# Tuning an antibody Fv against a Sphingomonas PilZ protein

The target is a PilZ domain-containing protein from Sphingomonas, and the binder is a 225-residue antibody Fv. Every structure and binding effect here is inferred by computation, not observed in an experiment.

Target sequence: MSVRFQEPRLATELPAAMILDEGAPIEAALVNFSRHGFRLHVEGRYQAGETFRLEVAGWPRLVGRVIWSDKGRIGCLFDEPPSGKVFTAMCASATGFDRAAF

Starting design: VH: EVQLVESGGVLVKPGGSLKLSCAASGFFLYMWAMSWVRQTPEKRLEWVATIERDGSTTYYTDDVKGRFTVSRDNARNNLFLQMSHLRSEDTGIYYCSRLMFNNDFDFWGRGTTLTVSS VL: DIQMTQSPTSLSVSVGETVTITCRISENTDDDVAWYQQKEGKSPQLLVYADDELADGVPSRFSGSGSGTQYSLKINSLQSEDFGNYYCQHHHDGVITFGGGTKVEIK

The two are predicted to dock like this:
Amino acid sequence: MSVRFQEPRLATELPAAMILDEGAPIEAALVNFSRHGFRLHVEGRYQAGETFRLEVAGWPRLVGRVIWSDKGRIGCLFDEPPSGKVFTAMCASATGFDRAAF
Amino acid sequence: EVQLVESGGVLVKPGGSLKLSCAASGFFLYMWAMSWVRQTPEKRLEWVATIERDGSTTYYTDDVKGRFTVSRDNARNNLFLQMSHLRSEDTGIYYCSRLMFNNDFDFWGRGTTLTVSS
Amino acid sequence: DIQMTQSPTSLSVSVGETVTITCRISENTDDDVAWYQQKEGKSPQLLVYADDELADGVPSRFSGSGSGTQYSLKINSLQSEDFGNYYCQHHHDGVITFGGGTKVEIK
Repeated sequence: MSVRFQEPRLATELPAAMILDEGAPIEAALVNFSRHGFRLHVEGRYQAGETFRLEVAGWPRLVGRVIWSDKGRIGCLFDEPPSGKVFTAMCASATGFDRAAF
Repeated sequence: EVQLVESGGVLVKPGGSLKLSCAASGFFLYMWAMSWVRQTPEKRLEWVATIERDGSTTYYTDDVKGRFTVSRDNARNNLFLQMSHLRSEDTGIYYCSRLMFNNDFDFWGRGTTLTVSS
Repeated sequence: DIQMTQSPTSLSVSVGETVTITCRISENTDDDVAWYQQKEGKSPQLLVYADDELADGVPSRFSGSGSGTQYSLKINSLQSEDFGNYYCQHHHDGVITFGGGTKVEIK
């Protein structure tokens, strides 16, 4: 099988919430993300294919899908990847960009 | 799910004082900047105040500077608007609202009605 | 001072028609515009942010466009649940400003 170039990821340690269906928000930490995927640190075990709403401070509400789950970590894809414009704003927000100047 | 429930709106005479409350649930308030936005009887929307996530920085529209104070209690998921020297022009429905990074309001509460009239 | 002029003030339309609402900003500030829908007796809801990005759960019949000083919200094939008030919003230099609103009502 061919070797695939991995998509670059922005490393971060941002507060996040994972929301399953109509459930209460679950506290998490966003560890890294790219335009198509992200990783969370979150307690619990989740099934591959589960979808959830991801909240990160100031971000638009996004839908994630669990790809793998291991020992308090989950690897996820965005169900509908953000546009390039939105992704640029997400990156700026993640680096401590002042919200008022935005 | 995300809910914002405002309370405290009543009939008040001009010059009076009032404190509005907003109870947040379905998300972690400490993660989000929050605003108060009001709707006049003529249905115009007017931004009133914004408070940053940790409460350290606040912003106000010019009309309310010196009269209104926004504050938050992150531990109890509550947002407040303390109002004094109320004027008839302050009459309206007051919404608390959650801010995205681009200063857009992605969720709005149900509103609480303030009437300032003699 | 930045002025926002929203037009028309009201529209009387039938289900299935296409609606365009415009918002003009007195100066080009290169800032984004958002759009809100408010149904009778309800609070406003975000429809469009960052000029043309649909908010979560918003049907694809809604679209935003524009740049500079002129922005538009378009509703293709209007549905009965789309009647209500629509507002544009602009942010510049820490100040948040709303358009005057557009009432979209049944013929």

Numbering is sequential along each chain. Binder residues are labelled VH or VL, and all others belong to the target.

At the start, CDR-H1 lies across the target's strands, with VH Phe28 against Ala17 and Pro25 to Glu27. In CDR-H3, VH Phe101 sits between the Gly58 to Pro60 loop and the helix carrying Ala89, while VH Arg98 forms a salt bridge with Glu55. CDR-L2 meets Ser83, Lys85 and Val86. This design is our first lead.

## 1. VH Y30K, W32F and F101S

VH Tyr30 hydrogen-bonds to Glu27, VH Trp32 rests on Glu55 and Gly58, and VH Phe101 fills its loop-and-helix site. Against the current lead, the triple mutant is predicted to be far weaker.

It has no reliable docked position. Changing three aromatic contacts at once probably removes too much interface, though we cannot apportion the blame.

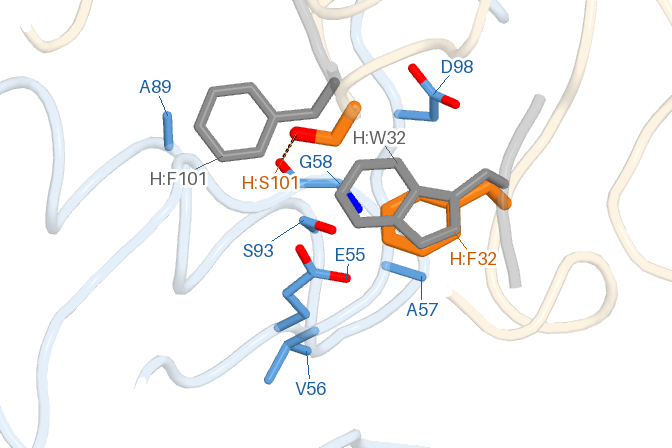
VH F101S and W32F near target Glu55, Gly58, Ala89 and Ser93, with old side chains gray, new ones orange and target residues blue. In every panel, a dashed line is a polar contact in that particular model; only those that persist from model to model count as bonds in the text.

## 2. VH G26L and Y59W

VH Gly26 grazes Ile19 and Pro25, and VH Tyr59 grazes Ala100. Carrying G26L and Y59W, the binder is expected to bind like the current lead.

The leucine only brushes Pro25, while the tryptophan settles against Ala100 and Phe102. That extra contact brings no evident benefit, so the lead stays.

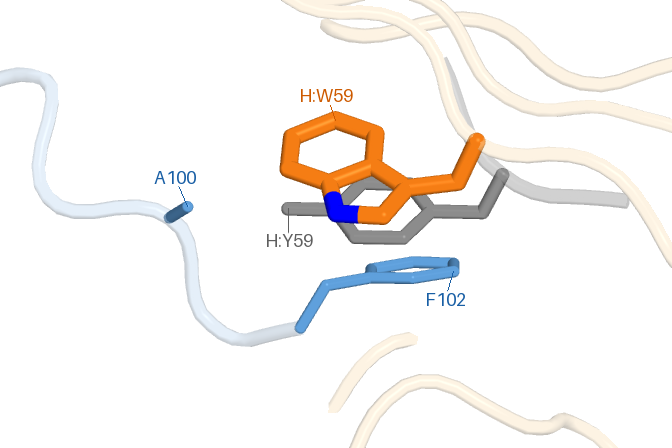
VH Y59W beside target Ala100 and Phe102.

## 3. VL D31N

VL Asp31 makes only glancing contact with Phe102. Applied to this binder, D31N is predicted to be beneficial, and it joins the lead.

The asparagine touches Phe102 just as lightly, so contacts don't explain the gain. An amide may simply be cheaper than a charged carboxylate to shield from water at this edge.

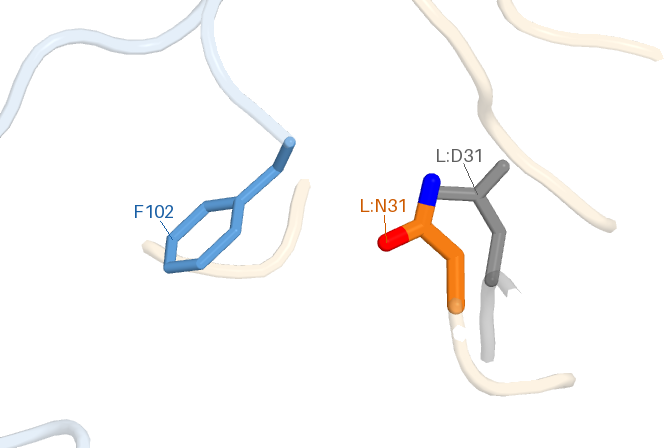
VL D31N beside target Phe102.

## 4. VL E53F and G94S

VL Glu53 hydrogen-bonds to Ser83 and leans on Val86, while VL Gly94 skims Ala100. For E53F with G94S, computed binding is much lower than the current lead's.

The phenylalanine covers Ser83, Lys85 and Val86 but cannot make the hydrogen bond, and the serine still only skims Ala100. Lys85 also swaps its salt bridge from VL Asp52 to VL Asp51. Disturbing this polar patch is a plausible cause.

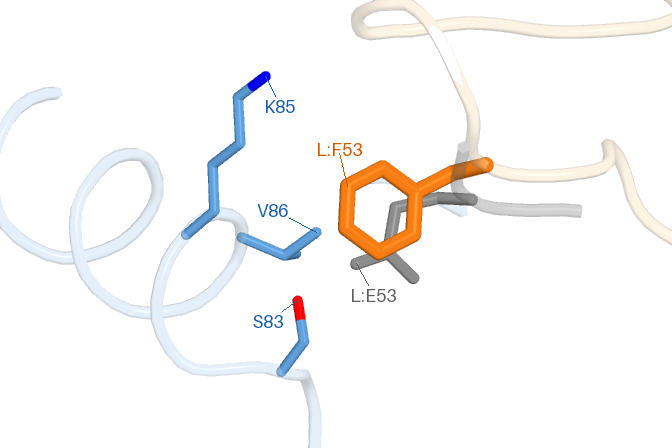
VL E53F against target Ser83, Lys85 and Val86.

## 5. VL N31D, E53N and A55D

N31D reverses step 3 beside Phe102, E53N shortens the residue touching Ser83 and Val86, and A55D replaces an alanine with no lasting contact. The modelled interaction loses a great deal of strength against the current lead.

VL Asn53 keeps the Ser83 bond but leaves Val86, and VL Asp55 pairs with Arg61. Lys85 trades VL Ala50 and Asp52 for VL Asp32 and Asp51. The new salt bridges apparently cannot offset these losses and the reversal.

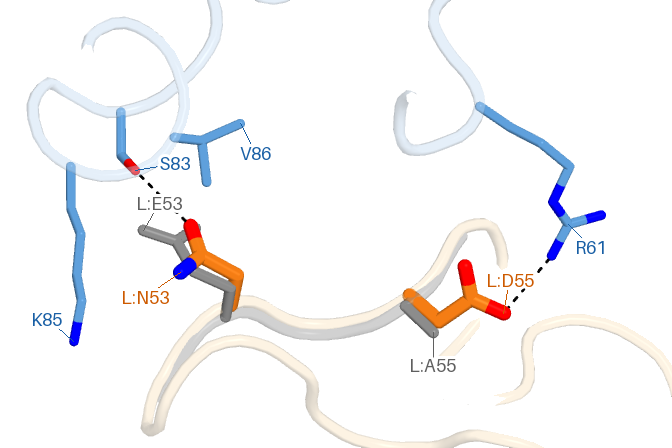
VL E53N and A55D near target Arg61, Ser83, Lys85 and Val86.

## 6. VH M100I and F101Y

VH Met100 rests on Pro60 and bonds to Arg99 through its backbone. VH Phe101 contacts Gly58, Trp59, Pro60, Ala89, Met90 and Ser93. When you put M100I and F101Y into the binder, predicted affinity falls.

The isoleucine adds Trp59 but loses the Arg99 bond. The tyrosine keeps a backbone bond to Gly58, yet its packing shrinks to Pro60 and Ala89. Its hydroxyl may fit poorly in this largely nonpolar site.

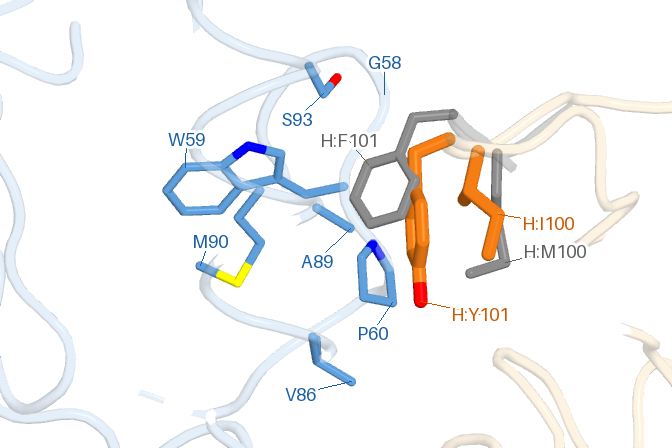
VH F101Y and M100I among target Trp59, Pro60, Ala89 and Met90.

## 7. VH M100E and F101Y, VL E53M

The same two VH residues change, along with VL Glu53, the partner of Ser83 and Val86. Next to the current lead, this variant is computed to be far weaker.

No dependable binding arrangement emerges. A charge beside Pro60, the added hydroxyl and the removal of Ser83's partner could all contribute.

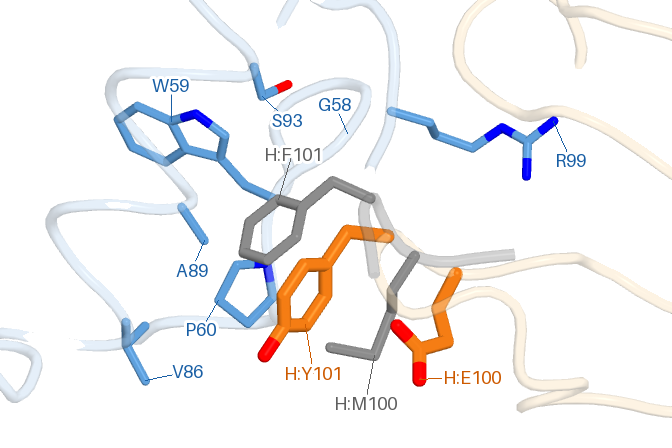
VH F101Y and M100E near target Gly58, Trp59, Pro60 and Ala89.

## 8. VH M31S and F101Q

VH Met31 lies over Pro15, Ala16, Val56 and Ala57, and VH Phe101 bridges loop and helix. With M31S and F101Q, the binder is expected to bind far worse than the current lead.

Its placement on the target is uncertain. Both mutations make a hydrophobic contact polar, which probably weakens two footholds together.

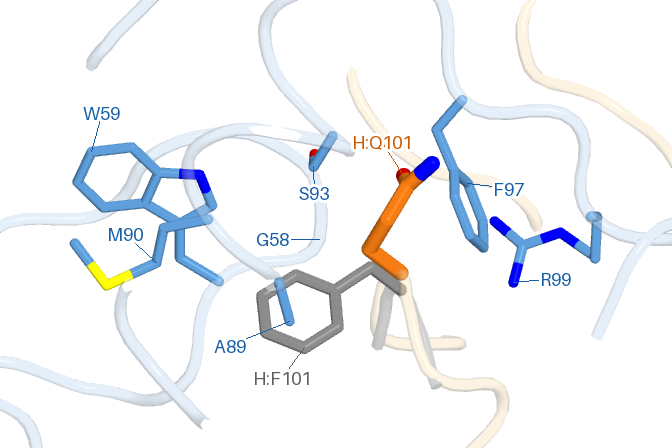
VH F101Q, laid onto the earlier design's pose, near target Gly58, Trp59, Ala89 and Met90.

## 9. VH F27H and VL N31E

VH Phe27 brushes Pro25 and Glu55, and VL Asn31 brushes Phe102. Together, F27H and N31E are predicted to be detrimental to binding.

The histidine keeps the same light contacts, the glutamate has no steady partner, and VH Phe101 slips off Met90. Restoring negative charge at VL 31 may undo step 3's benefit, though the histidine could share responsibility.

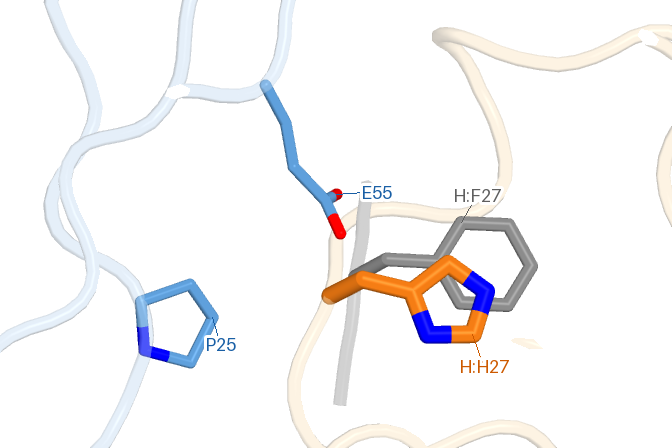
VH F27H beside target Pro25 and Glu55.

## 10. VH M100V, VL D93N and G94Y

VH Met100 contacts Pro60 and Arg99, while VL Asp93 and Gly94 hardly reach Ala100. For M100V, D93N and G94Y, modelled binding is higher, and all three enter the lead.

The valine nestles against Trp59 and Pro60. VL Asn93 makes a backbone-to-backbone hydrogen bond with Phe102. VL Tyr94 makes another with Ala100, hydrogen-bonds to Asp98 and lies along Asp98 to Ala101. CDR-L3's new grip on the target's C-terminal stretch is a likely reason, although no mutation is isolated.

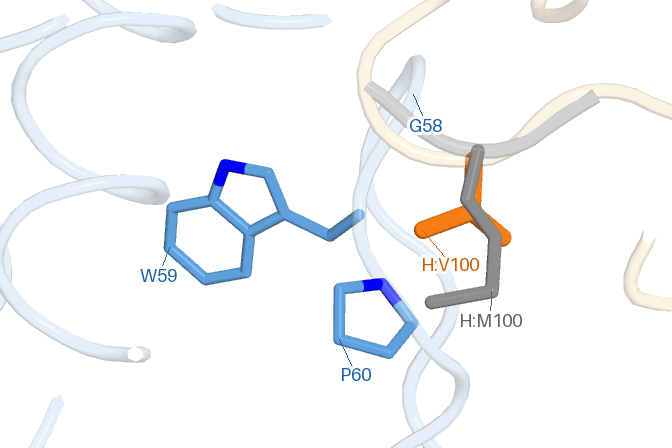
VH M100V beside target Gly58, Trp59 and Pro60.

## 11. VH D104S and D106E

Neither VH Asp104 nor VH Asp106 has a steady target contact. The D104S and D106E variant is predicted to keep the strength of the current lead, and is not carried forward.

The serine stays free, while the longer glutamate reaches the backbone of Arg61. Elsewhere, VL Asn31 loses a bond to Phe102 and Arg99 switches salt-bridge partners, so gains and losses may cancel.

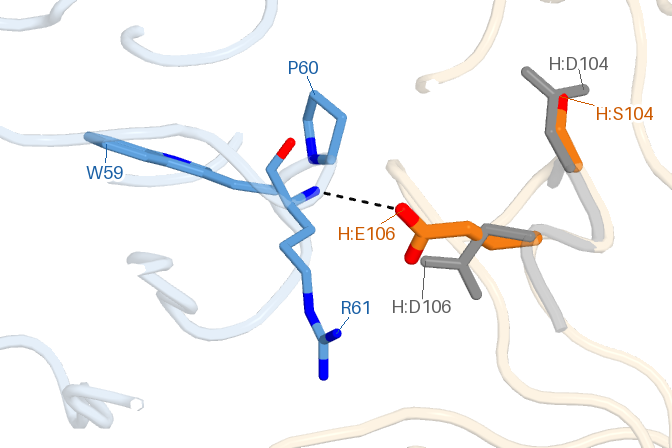
VH D106E and D104S near target Trp59, Pro60 and Arg61.

## 12. VH Y59H and D106E

VH Tyr59 and Asp106 both lack lasting target contacts in the current lead. When you introduce Y59H and D106E, computed affinity rises, and both are kept.

VH Glu106 again bonds to the Arg61 backbone, while the histidine has no steady partner. The same bond brought no net gain in step 11, so contacts alone don't explain this result.

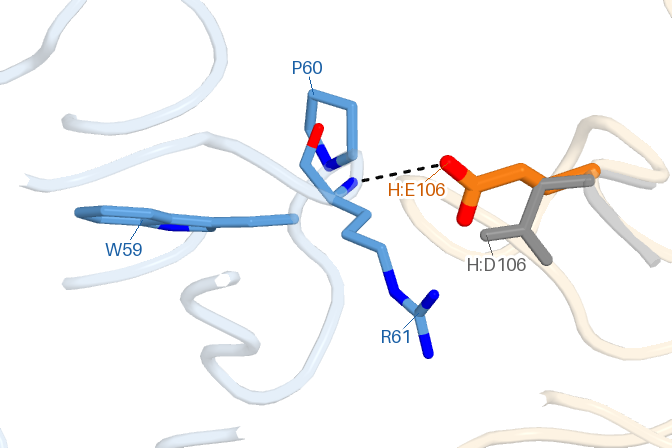
VH D106E near target Trp59, Pro60 and Arg61.

## 13. VH N103Q, VL D52L and Y94D

VH Asn103 grazes Arg99 and Ala100, VL Asp52 pairs with Lys85, and VL Tyr94 holds Asp98, Ala100 and Ala101. Compared with the current lead, this trio is predicted to be weaker.

None of the replacements keeps a steady contact, and neighbouring links to Asp98, Arg99 and Phe102 disappear. Losing both the salt bridge and the tyrosine's grip probably accounts for the drop.

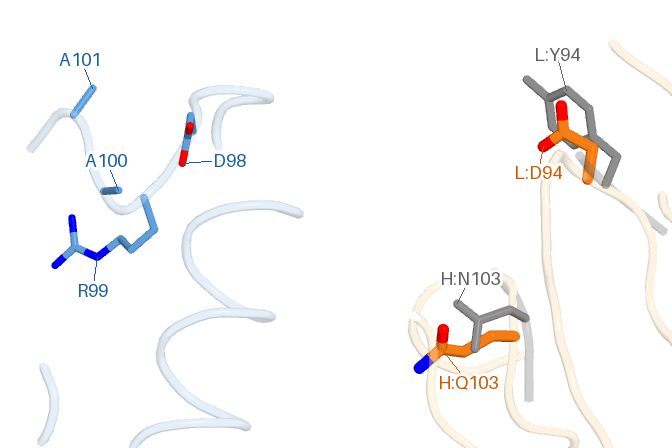
VL Y94D and VH N103Q near target Asp98, Arg99, Ala100 and Ala101.

## 14. VH F101G

VH Phe101 bonds to Gly58 through its backbone and presses against Trp59, Pro60, Ala89, Met90 and Ser93. Carrying F101G, the binder is expected to bind far worse than the current lead.

The backbone bond survives, but the ring's packing vanishes, and VH Met31 and Trp32 shed some contacts. This single mutation points to the ring as an anchor, though glycine may also loosen the loop.

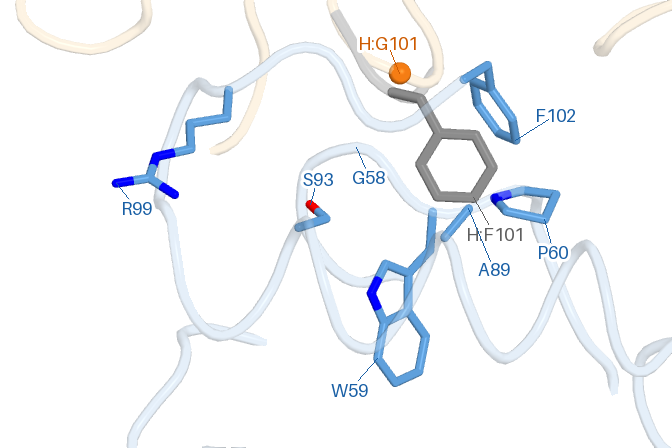
VH F101G among target Gly58, Trp59, Pro60, Ala89 and Ser93.

## 15. VH Y30N and N102F

VH Tyr30 rests on Pro15 and hydrogen-bonds to Glu27, while VH Asn102 hydrogen-bonds to Asp98. Applied together, Y30N and N102F are predicted to be detrimental.

VH Asn30 loses touch with the target, and the new phenylalanine lies against Ser93 and Arg99. That packing seemingly cannot repay the lost hydrogen bonds.

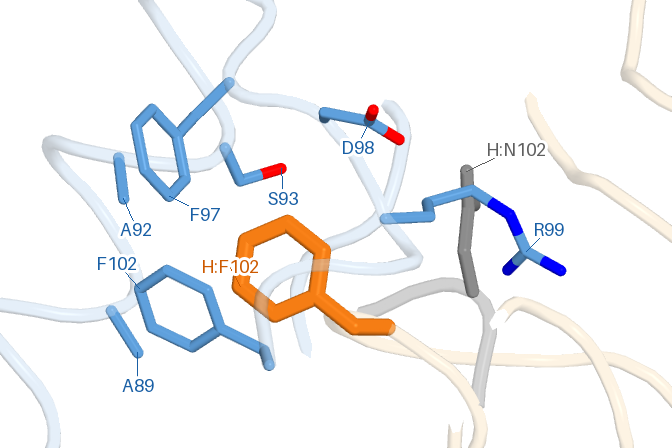
VH N102F near target Ser93, Asp98 and Arg99.

## 16. VH R53L, VL Y49L and Y94L

VH Arg53 leans on Ala57, VL Tyr49 covers Pro60 and Val86, and VL Tyr94 grips Asp98, Ala100 and Ala101. For the three leucines, computed binding is lower than the current lead's.

VH Leu53 moves to Phe97, VL Leu49 keeps only Pro60, and VL Leu94 makes no steady contact. Alongside step 13, this suggests that neither charge nor hydrophobic bulk alone replaces the tyrosine's ring and hydroxyl.

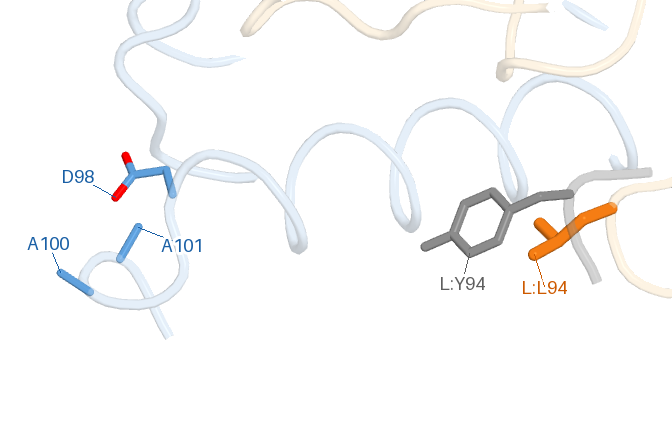
VL Y94L near target Asp98, Ala100 and Ala101.

## 17. VH G26E

VH Gly26 lightly touches Ile19, Pro25 and Arg61. The G26E variant's modelled interaction matches the current lead's strength, so the lead is unchanged.

The glutamate only skims Gly23, Ala24 and Pro25. Together with the leucine in step 2, this suggests a tolerant rim position.

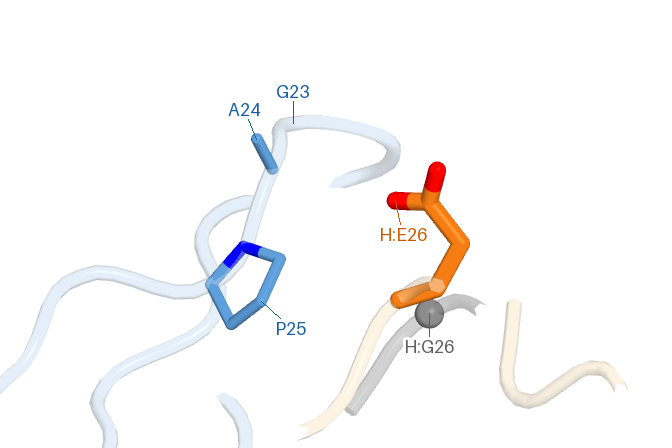
VH G26E beside target Gly23, Ala24 and Pro25.

## The final design

The best design comes from step 12 and carries VH Y59H, M100V and D106E with VL D31N, D93N and G94Y. It is predicted to bind far better than the start, with a confidently modelled interface.

Final design: VH: EVQLVESGGVLVKPGGSLKLSCAASGFFLYMWAMSWVRQTPEKRLEWVATIERDGSTTHYTDDVKGRFTVSRDNARNNLFLQMSHLRSEDTGIYYCSRLVFNNDFEFWGRGTTLTVSS VL: DIQMTQSPTSLSVSVGETVTITCRISENTDNDVAWYQQKEGKSPQLLVYADDELADGVPSRFSGSGSGTQYSLKINSLQSEDFGNYYCQHHHNYVITFGGGTKVEIK

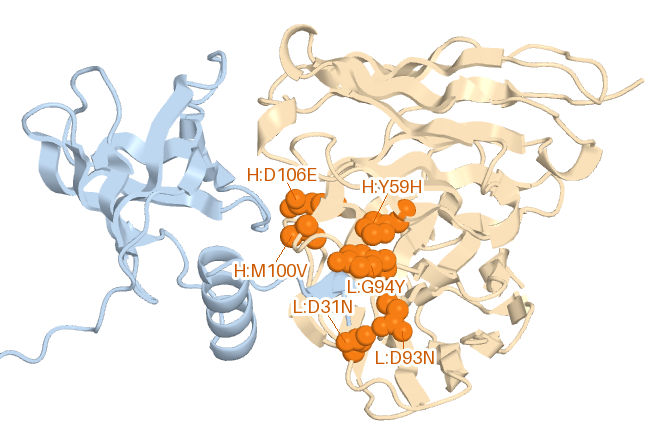
The final complex, with the target pale blue, the binder pale orange and side chains that differ from the start as orange spheres.

## What this target wants

Most clearly, the predictions favor phenylalanine at VH 101, between the target's Trp59 and Pro60 and its Ala89 helix. Beside it, the best design places a compact hydrophobic valine at VH 100.

With less certainty, since these mutations came in groups, they favor keeping VH Tyr30, Met31 and Trp32 on the strands, and VL Asp52 and Glu53 facing Lys85 and Ser83. The C-terminal stretch appears to suit hydrogen-bonding partners: tyrosine at VL 94 and neutral asparagines at VL 31, VL 93 and VH 102.

The predictions argue against shrinking or adding polarity to VH 101, putting an acid at VL 31, and trading established hydrogen bonds for hydrophobic bulk.